Side-chain swaps in a minibinder against a DUF4332 protein

The target is a DUF4332 domain-containing protein from a Deltaproteobacteria bacterium. Its site is mostly helical, with nonpolar patches set among many arginines and lysines, and a 93-residue minibinder lays two helices across it.

Target sequence: MRHFTAPEQLRSAREGDFSERTVLEQIYGKAVWELLLRNPRVTLPEITRIARNPKVPKPLVELICGNAGWLSNGTLRRSLLKNPQLGGAPLDKVLRAMPKGELAALIRQPSYPQPVRQAIKKLLGR

Starting binder: MSKQEELEEIINRLWAIADSIEGAEDKVRDLFVLVLNLGRNPRSPVSKRFLAETARRVARIFFALGRLQNAVDALTEEVGYENEEERERVRRQ

Modelled complex:
């Protein structure tokens, strides 16, 4: 029963529960990420795990950053800011979702890419 | 230490906690995958009923860590807004 046809597997990734999504990600990796992200039951830890991967496709970064509810989550925002795939308009969206007091603390962290730190300094007026 | 420096230290400590929770989430997810794989193995000496219950409990741990992460993130944001207000107060003086 674990060897569904491709249409059944696509339905399981998009509509399945946590167990089904976890198994399908284990088997298929990044090929099912978009379907997992479109599953209405997807969780922030799952989204963040995808967002941390340096090989995440830029269209999926745009999809994640286009969801204001997801960007309200601080852990997701910080994971995106560490990802080399983040730039341009998506980067601006992430930074604008953060309190300026949090941004002030963040620019002191060397773990963030230099372009991100420079964008924060510009936003804070420095 | 200034008020800004104290608030930033609290934020840094909350971020360290959030990073630890994320690490635990990863380990619990890996355990969940292991238990699911054991449940699909017909040669496993552990009963399928026990493995199914164990998987459900491991999933509950995963979701509990997610709720804890949400609480840490919410507090971090509140401290961030407090720091933003202090930055504004100092700038206006």
């Amino acid at each position: 029963m674990r060897h569904f046809t491709a249409p059944e597997q696509l339905r399981s990734a998009r509509e399945g529960d946590f167990s089904e999504r976890t198994v399908l990600e284990q088997i298929y990796g990044k090929a099912v990420w978009e379907l997992l992200l479109r599953n209405p039951r997807v969780t922030l830890p799952e989204i963040t795990r995808i967002a941390r991967n340096p090989k995440v496709p830029k269209p999926l970064v745009e999809l994640i950053c286009g969801n204001a509810g997801w960007l309200s989550n601080g852990t997701l925002r910080r994971s995106l800011l560490k990802n080399p795939q983040l730039g341009g308009a998506p980067l601006d969206k992430v930074l604008r979702a953060m309190p300026k007091g949090e941004l002030a603390a963040l620019i002191r962290q060397p773990s963030y890419p230099q372009p991100v730190r420079q964008a924060i300094k510009k936003l804070l007026g420095r | 230490m200034s008020k800004q420096e104290e608030l930033e230290e609290i934020i840094n400590r909350l971020w360290a906690i959030a990073d630890s929770i994320e690490g635990a989430e990863d380990k619990v997810r890996d355990l969940f995958v292991l238990v699911l794989n054991l449940g699909r193995n017909p040669r496993s000496p552990v009963s399928k009923r026990f493995l199914a219950e164990t998987a459900r409990r491991v999933a509950r741990i995963f979701f509990a860590l997610g709720r804890l992460q949400n609480a840490v993130d919410a507090l971090t944001e509140e401290v961030g807004y407090e720091n933003e207000e202090e930055r504004e107060r100092v700038r206006r003086q």

All structures and binding effects described here are computed, not measured. Each variant is compared with the parent sequence, the best design so far, and a swap is carried forward only if it improves on that parent.

Is the F62I variant predicted to improve on the parent sequence? No, it is roughly equal. On binder helix 2, phenylalanine touches the target's F18 and P45, while the smaller isoleucine reaches only F18. Keeping a nonpolar group against that ring may be enough.

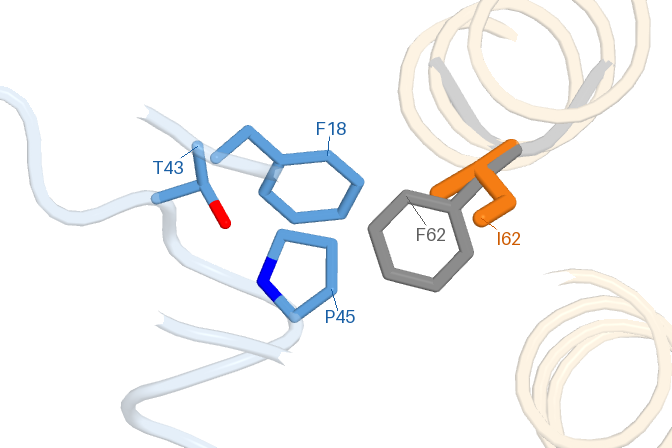
F62I is shown with the old side chain in gray, the new one in orange and target residues F18, T43 and P45 in blue. Dashes in these pictures mark polar contacts in a single prediction; the text follows the consensus of the predictions, so the two can differ.

Is predicted binding impaired by N83L? Yes, severely. The helix 2 asparagine hydrogen-bonds to the backbone of target G101, which leucine's side chain cannot do. The variant has no reliable placement on the target, however, so contacts cannot establish why the drop is so large.

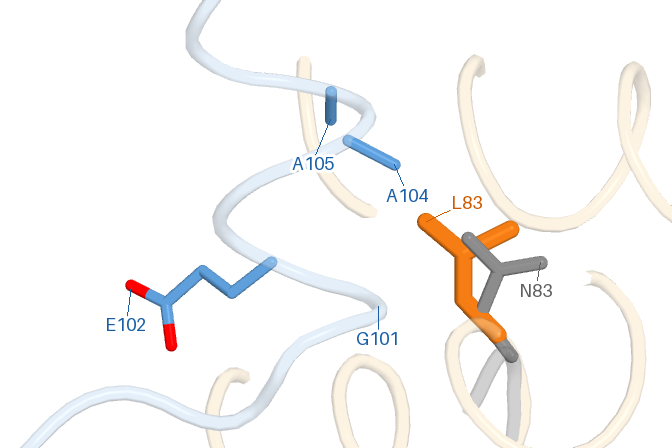
N83L is laid onto the parent's pose beside target G101, E102, A104 and A105.

Is the D73P variant expected to be a stronger binder than the parent sequence? No, far weaker. The aspartate hydrogen-bonds to target N73 and T75, whereas with proline no dependable bound arrangement emerges. Proline cannot make those bonds and, lacking a backbone amide hydrogen, probably also distorts helix 2.

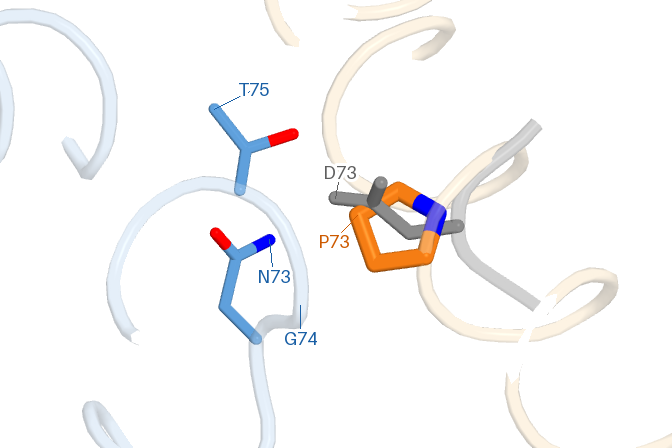
D73P is laid onto the parent's pose beside target N73, G74 and T75.

Does E77Y bring about stronger modelled binding? No, binding weakens. The helix 2 glutamate only grazes target P99 and E102. Tyrosine lies against target L44, P45 and T75 and hydrogen-bonds to T48, N73 and the L76 backbone, but with the binder docked differently. These contacts apparently do not compensate for leaving the original arrangement.

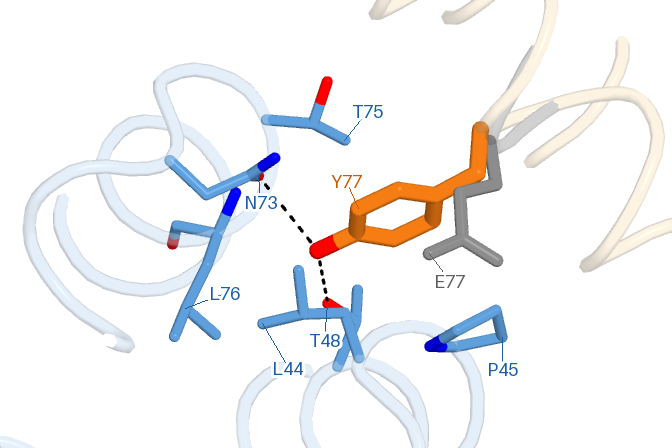
E77Y is shown near target L44, P45, T48, N73, T75 and L76, with the old binder laid onto the new pose.

Is the N12L variant predicted to be an improvement? No, it is about level. On helix 1, a hydrogen bond to target Q109 gives way to packing against the same residue, seemingly an even trade.

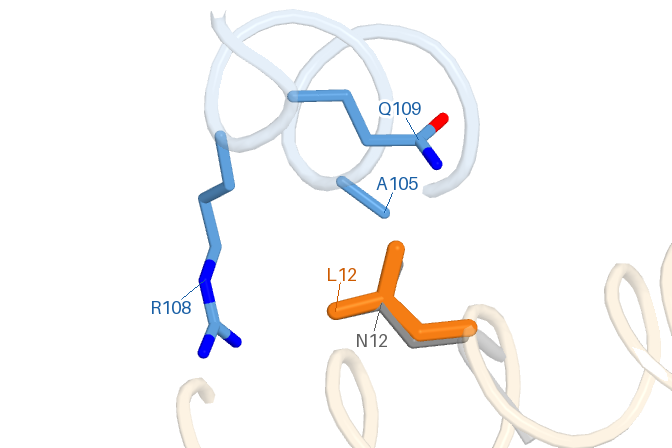
N12L is shown with target A105, R108 and Q109.

Does E8T impair computed binding? No, it is preserved. Threonine keeps this helix 1 position against target A105 but loses the salt bridge to R108. That charge pair appears dispensable, although new contacts elsewhere, including binder N70 with target N73, may offset its loss.

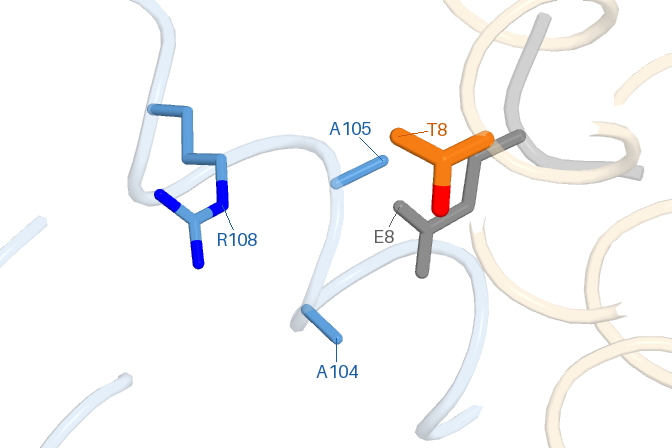
E8T is shown with target A104, A105 and R108.

Is the R29H variant predicted to bind more strongly than the parent sequence? Yes, more strongly. The helix 1 arginine forms a salt bridge with target E25 but sits close to the like-charged R49. Histidine, mostly neutral, gives up the bridge and hydrogen-bonds to target R49 while still resting against it. Relief of repulsion is a likely cause, and binder D19 also gains a salt bridge to target K82. R29H joins the parent sequence.

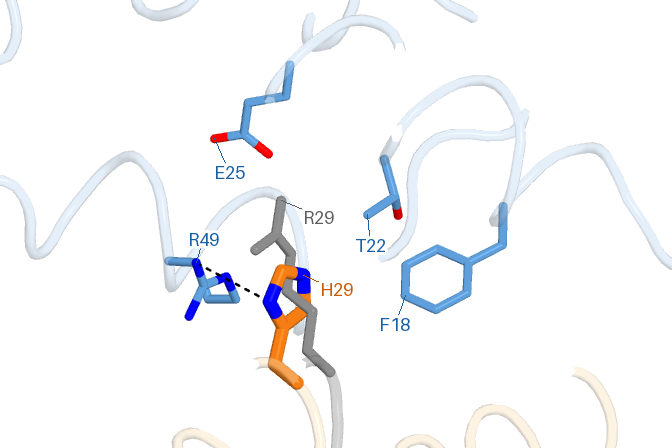
R29H is shown with target F18, T22, E25 and R49.

Does I11K lead to stronger predicted binding? No, binding weakens. Both side chains touch target A105 from helix 1, but lysine brings charge to a nonpolar contact near target R108. This may unsettle its neighbours: binder E8, N12 and W15 lose contacts with target A105, Q109 and E102, respectively.

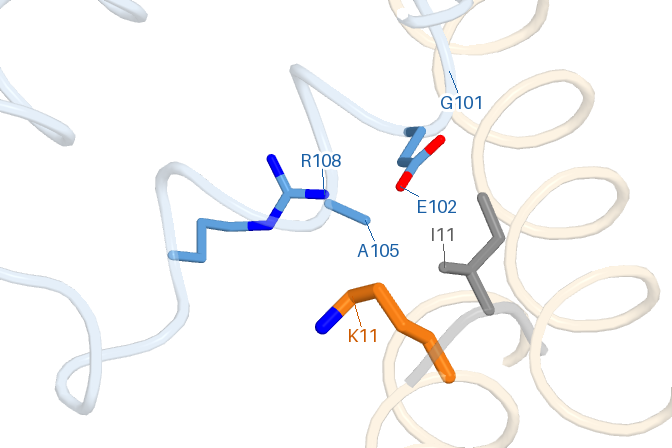
I11K is shown with target G101, E102, A105 and R108.

Would the N70L variant be expected to improve on the parent sequence? No, the two are roughly equal. Asparagine just brushes target N73, and leucine just brushes L44 and N73. In this parent, the helix 2 position seems too loosely engaged for the swap to matter.

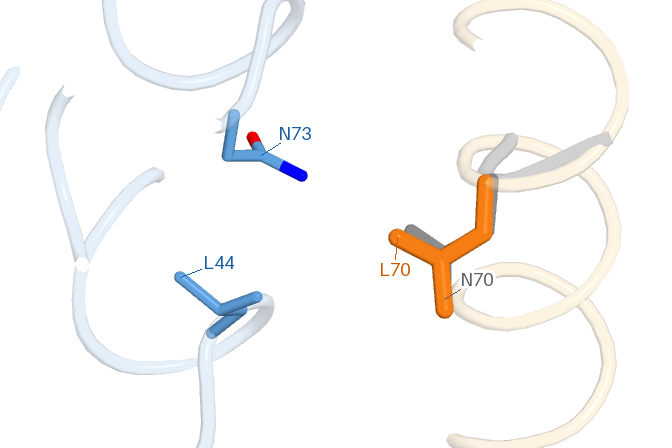
N70L is shown with target L44 and N73.

Is modelled binding impaired by F63L? Yes, it is. The helix 2 phenylalanine rests on target F18 and T43, whereas leucine loses F18 and scarcely reaches T43. Being nonpolar appears insufficient here without the ring's reach and broad face.

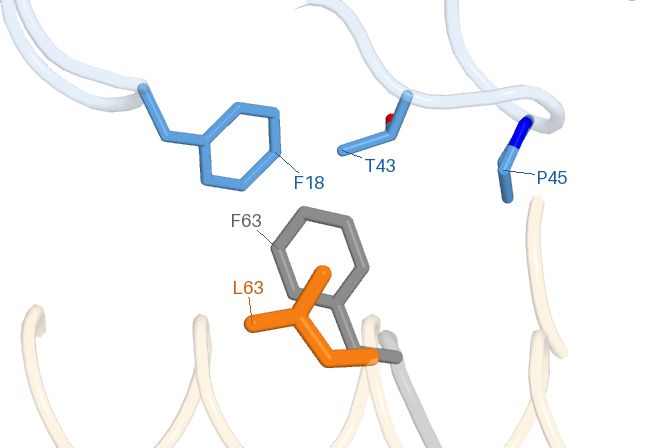
F63L is shown with target F18, T43 and P45.

Is the F32Y variant computed to be a stronger binder? No, it is equivalent. Either ring on helix 1 covers target F18, S19 and T22. The added hydroxyl finds no hydrogen-bond partner on the target, suggesting that the shared ring does the work.

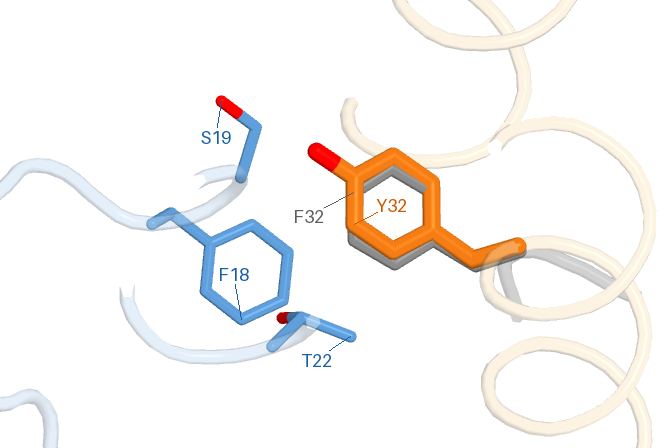
F32Y is shown with target F18, S19 and T22.

Does N83L, now made in the parent carrying H29, strengthen predicted binding? No, it matches the parent sequence. Leucine stays against target G101 without the hydrogen bond, and binder E84 loses its bond to the target K100 backbone. The same swap was very damaging before R29H, so the improved interface may better absorb a distant loss. A swap's effect can depend on its background.

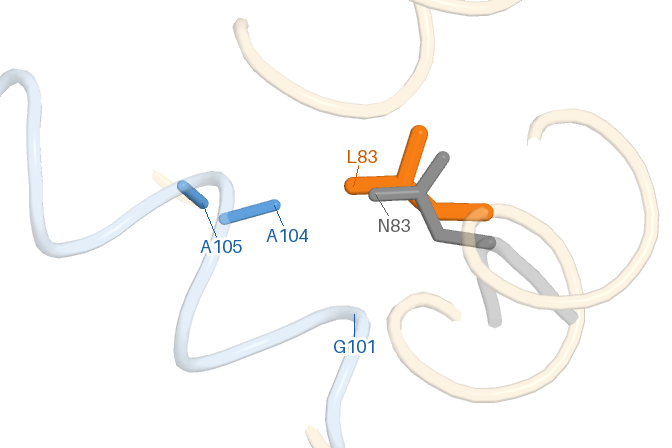
N83L is shown with target G101, A104 and A105.

Is the I11V variant predicted to outdo the parent sequence? No, it is about the same. Valine, like isoleucine, sits against target A105. Taken with the lysine result, this suggests that the position tolerates a smaller nonpolar side chain better than a positive one.

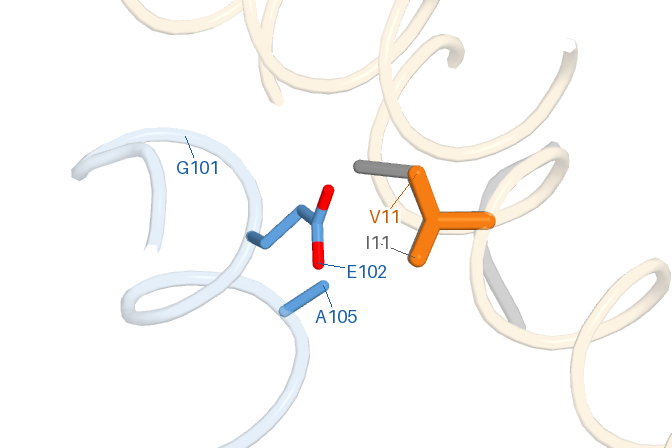
I11V is shown with target G101, E102 and A105.

Is binding expected to suffer from N37T? No, it holds. The helix 1 asparagine only skims target Q26, and threonine has no lasting target contact, so there is probably little to lose.

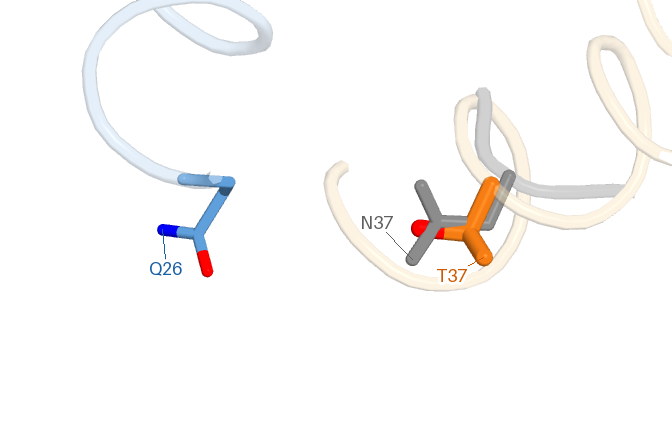
N37T is shown with target Q26.

Is the G66F variant modelled as a stronger binder than the parent sequence? Yes, stronger. Glycine hardly reaches target P45, while phenylalanine extends from helix 2 onto L44, P45, T48 and T75. Binder Q69 and N70 also gain contacts with target T75, though binder D73 loses its bond to that residue's backbone. The ring probably fills unused space, and replacing glycine may steady the helix. G66F is carried forward alongside R29H.

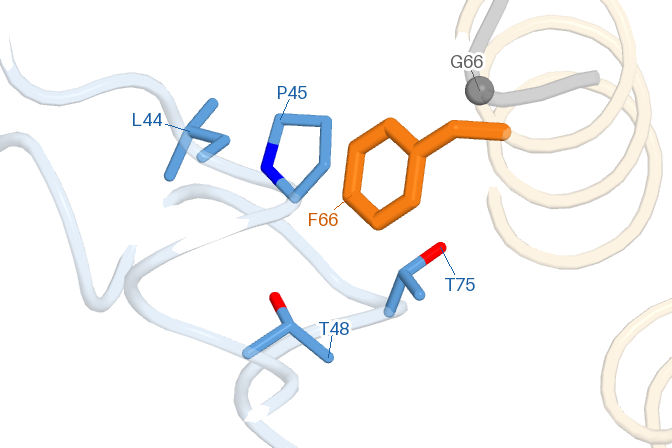
G66F is shown with target L44, P45, T48 and T75.

Does E22Q bring about stronger computed binding? No, it matches the parent sequence. Glutamine still lies against target R52 from helix 1 but loses glutamate's salt bridges to R52 and K82. Those pairs may add little because water competes for the charges.

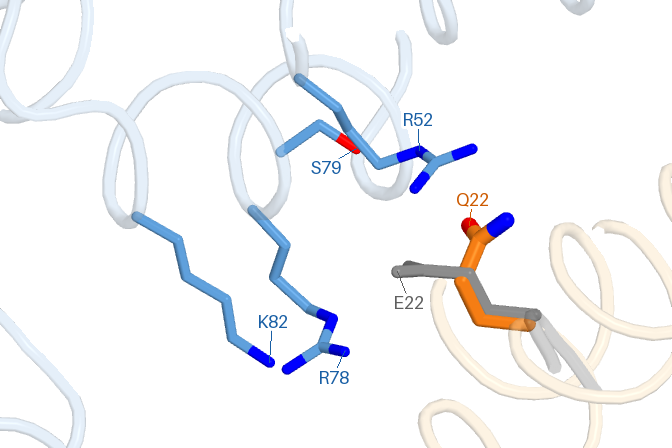
E22Q is shown with target R52, R78, S79 and K82.

Is the E84K variant predicted to be an improvement? No, it is a step backward. The helix 2 glutamate touches target K100 and hydrogen-bonds to its backbone, while lysine keeps no consistent target contact. Repulsion from this positively charged region is a plausible reason.

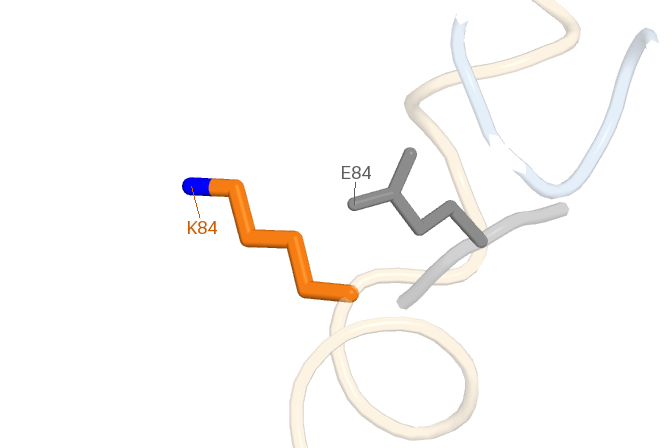
E84K is shown with the old binder laid onto the new pose and no target residue close enough to draw.

The best design overall is R29H+G66F, predicted to bind far better than the starting binder.

Final sequence: MSKQEELEEIINRLWAIADSIEGAEDKVHDLFVLVLNLGRNPRSPVSKRFLAETARRVARIFFALFRLQNAVDALTEEVGYENEEERERVRRQ

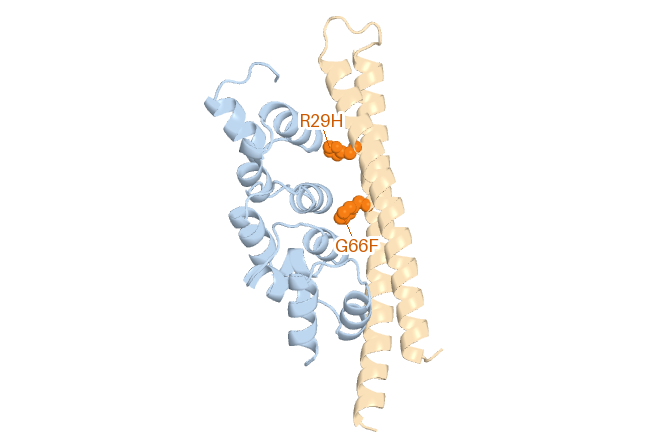
The final complex shows the target in pale blue and the binder in pale orange, with the R29H+G66F side chains as orange spheres.

The predictions favor a binder that covers the target's nonpolar surface around F18, L44 and P45 with large side chains. Rings suit binder positions 32, 63 and 66, with tyrosine acceptable at 32, while 62 tolerates isoleucine. Near target A105, they favor isoleucine or valine at binder position 11. Binder W15 covers the same patch, though no variant tests it.

Around the target's positive charges, the predictions favor neutral or acidic partners: histidine at binder position 29, aspartate at 73 and glutamate at 84. Binder D19 and D26 also form salt bridges but remain untested, whereas the bridges from E8 and E22 each appear expendable. Asparagine is the safer choice at binder position 83. The features to avoid in the binder are positive charge at 11, 29 or 84, proline at 73, the smaller leucine at 63, and tyrosine at 77, whose new contacts come with a different docking and weaker predicted binding.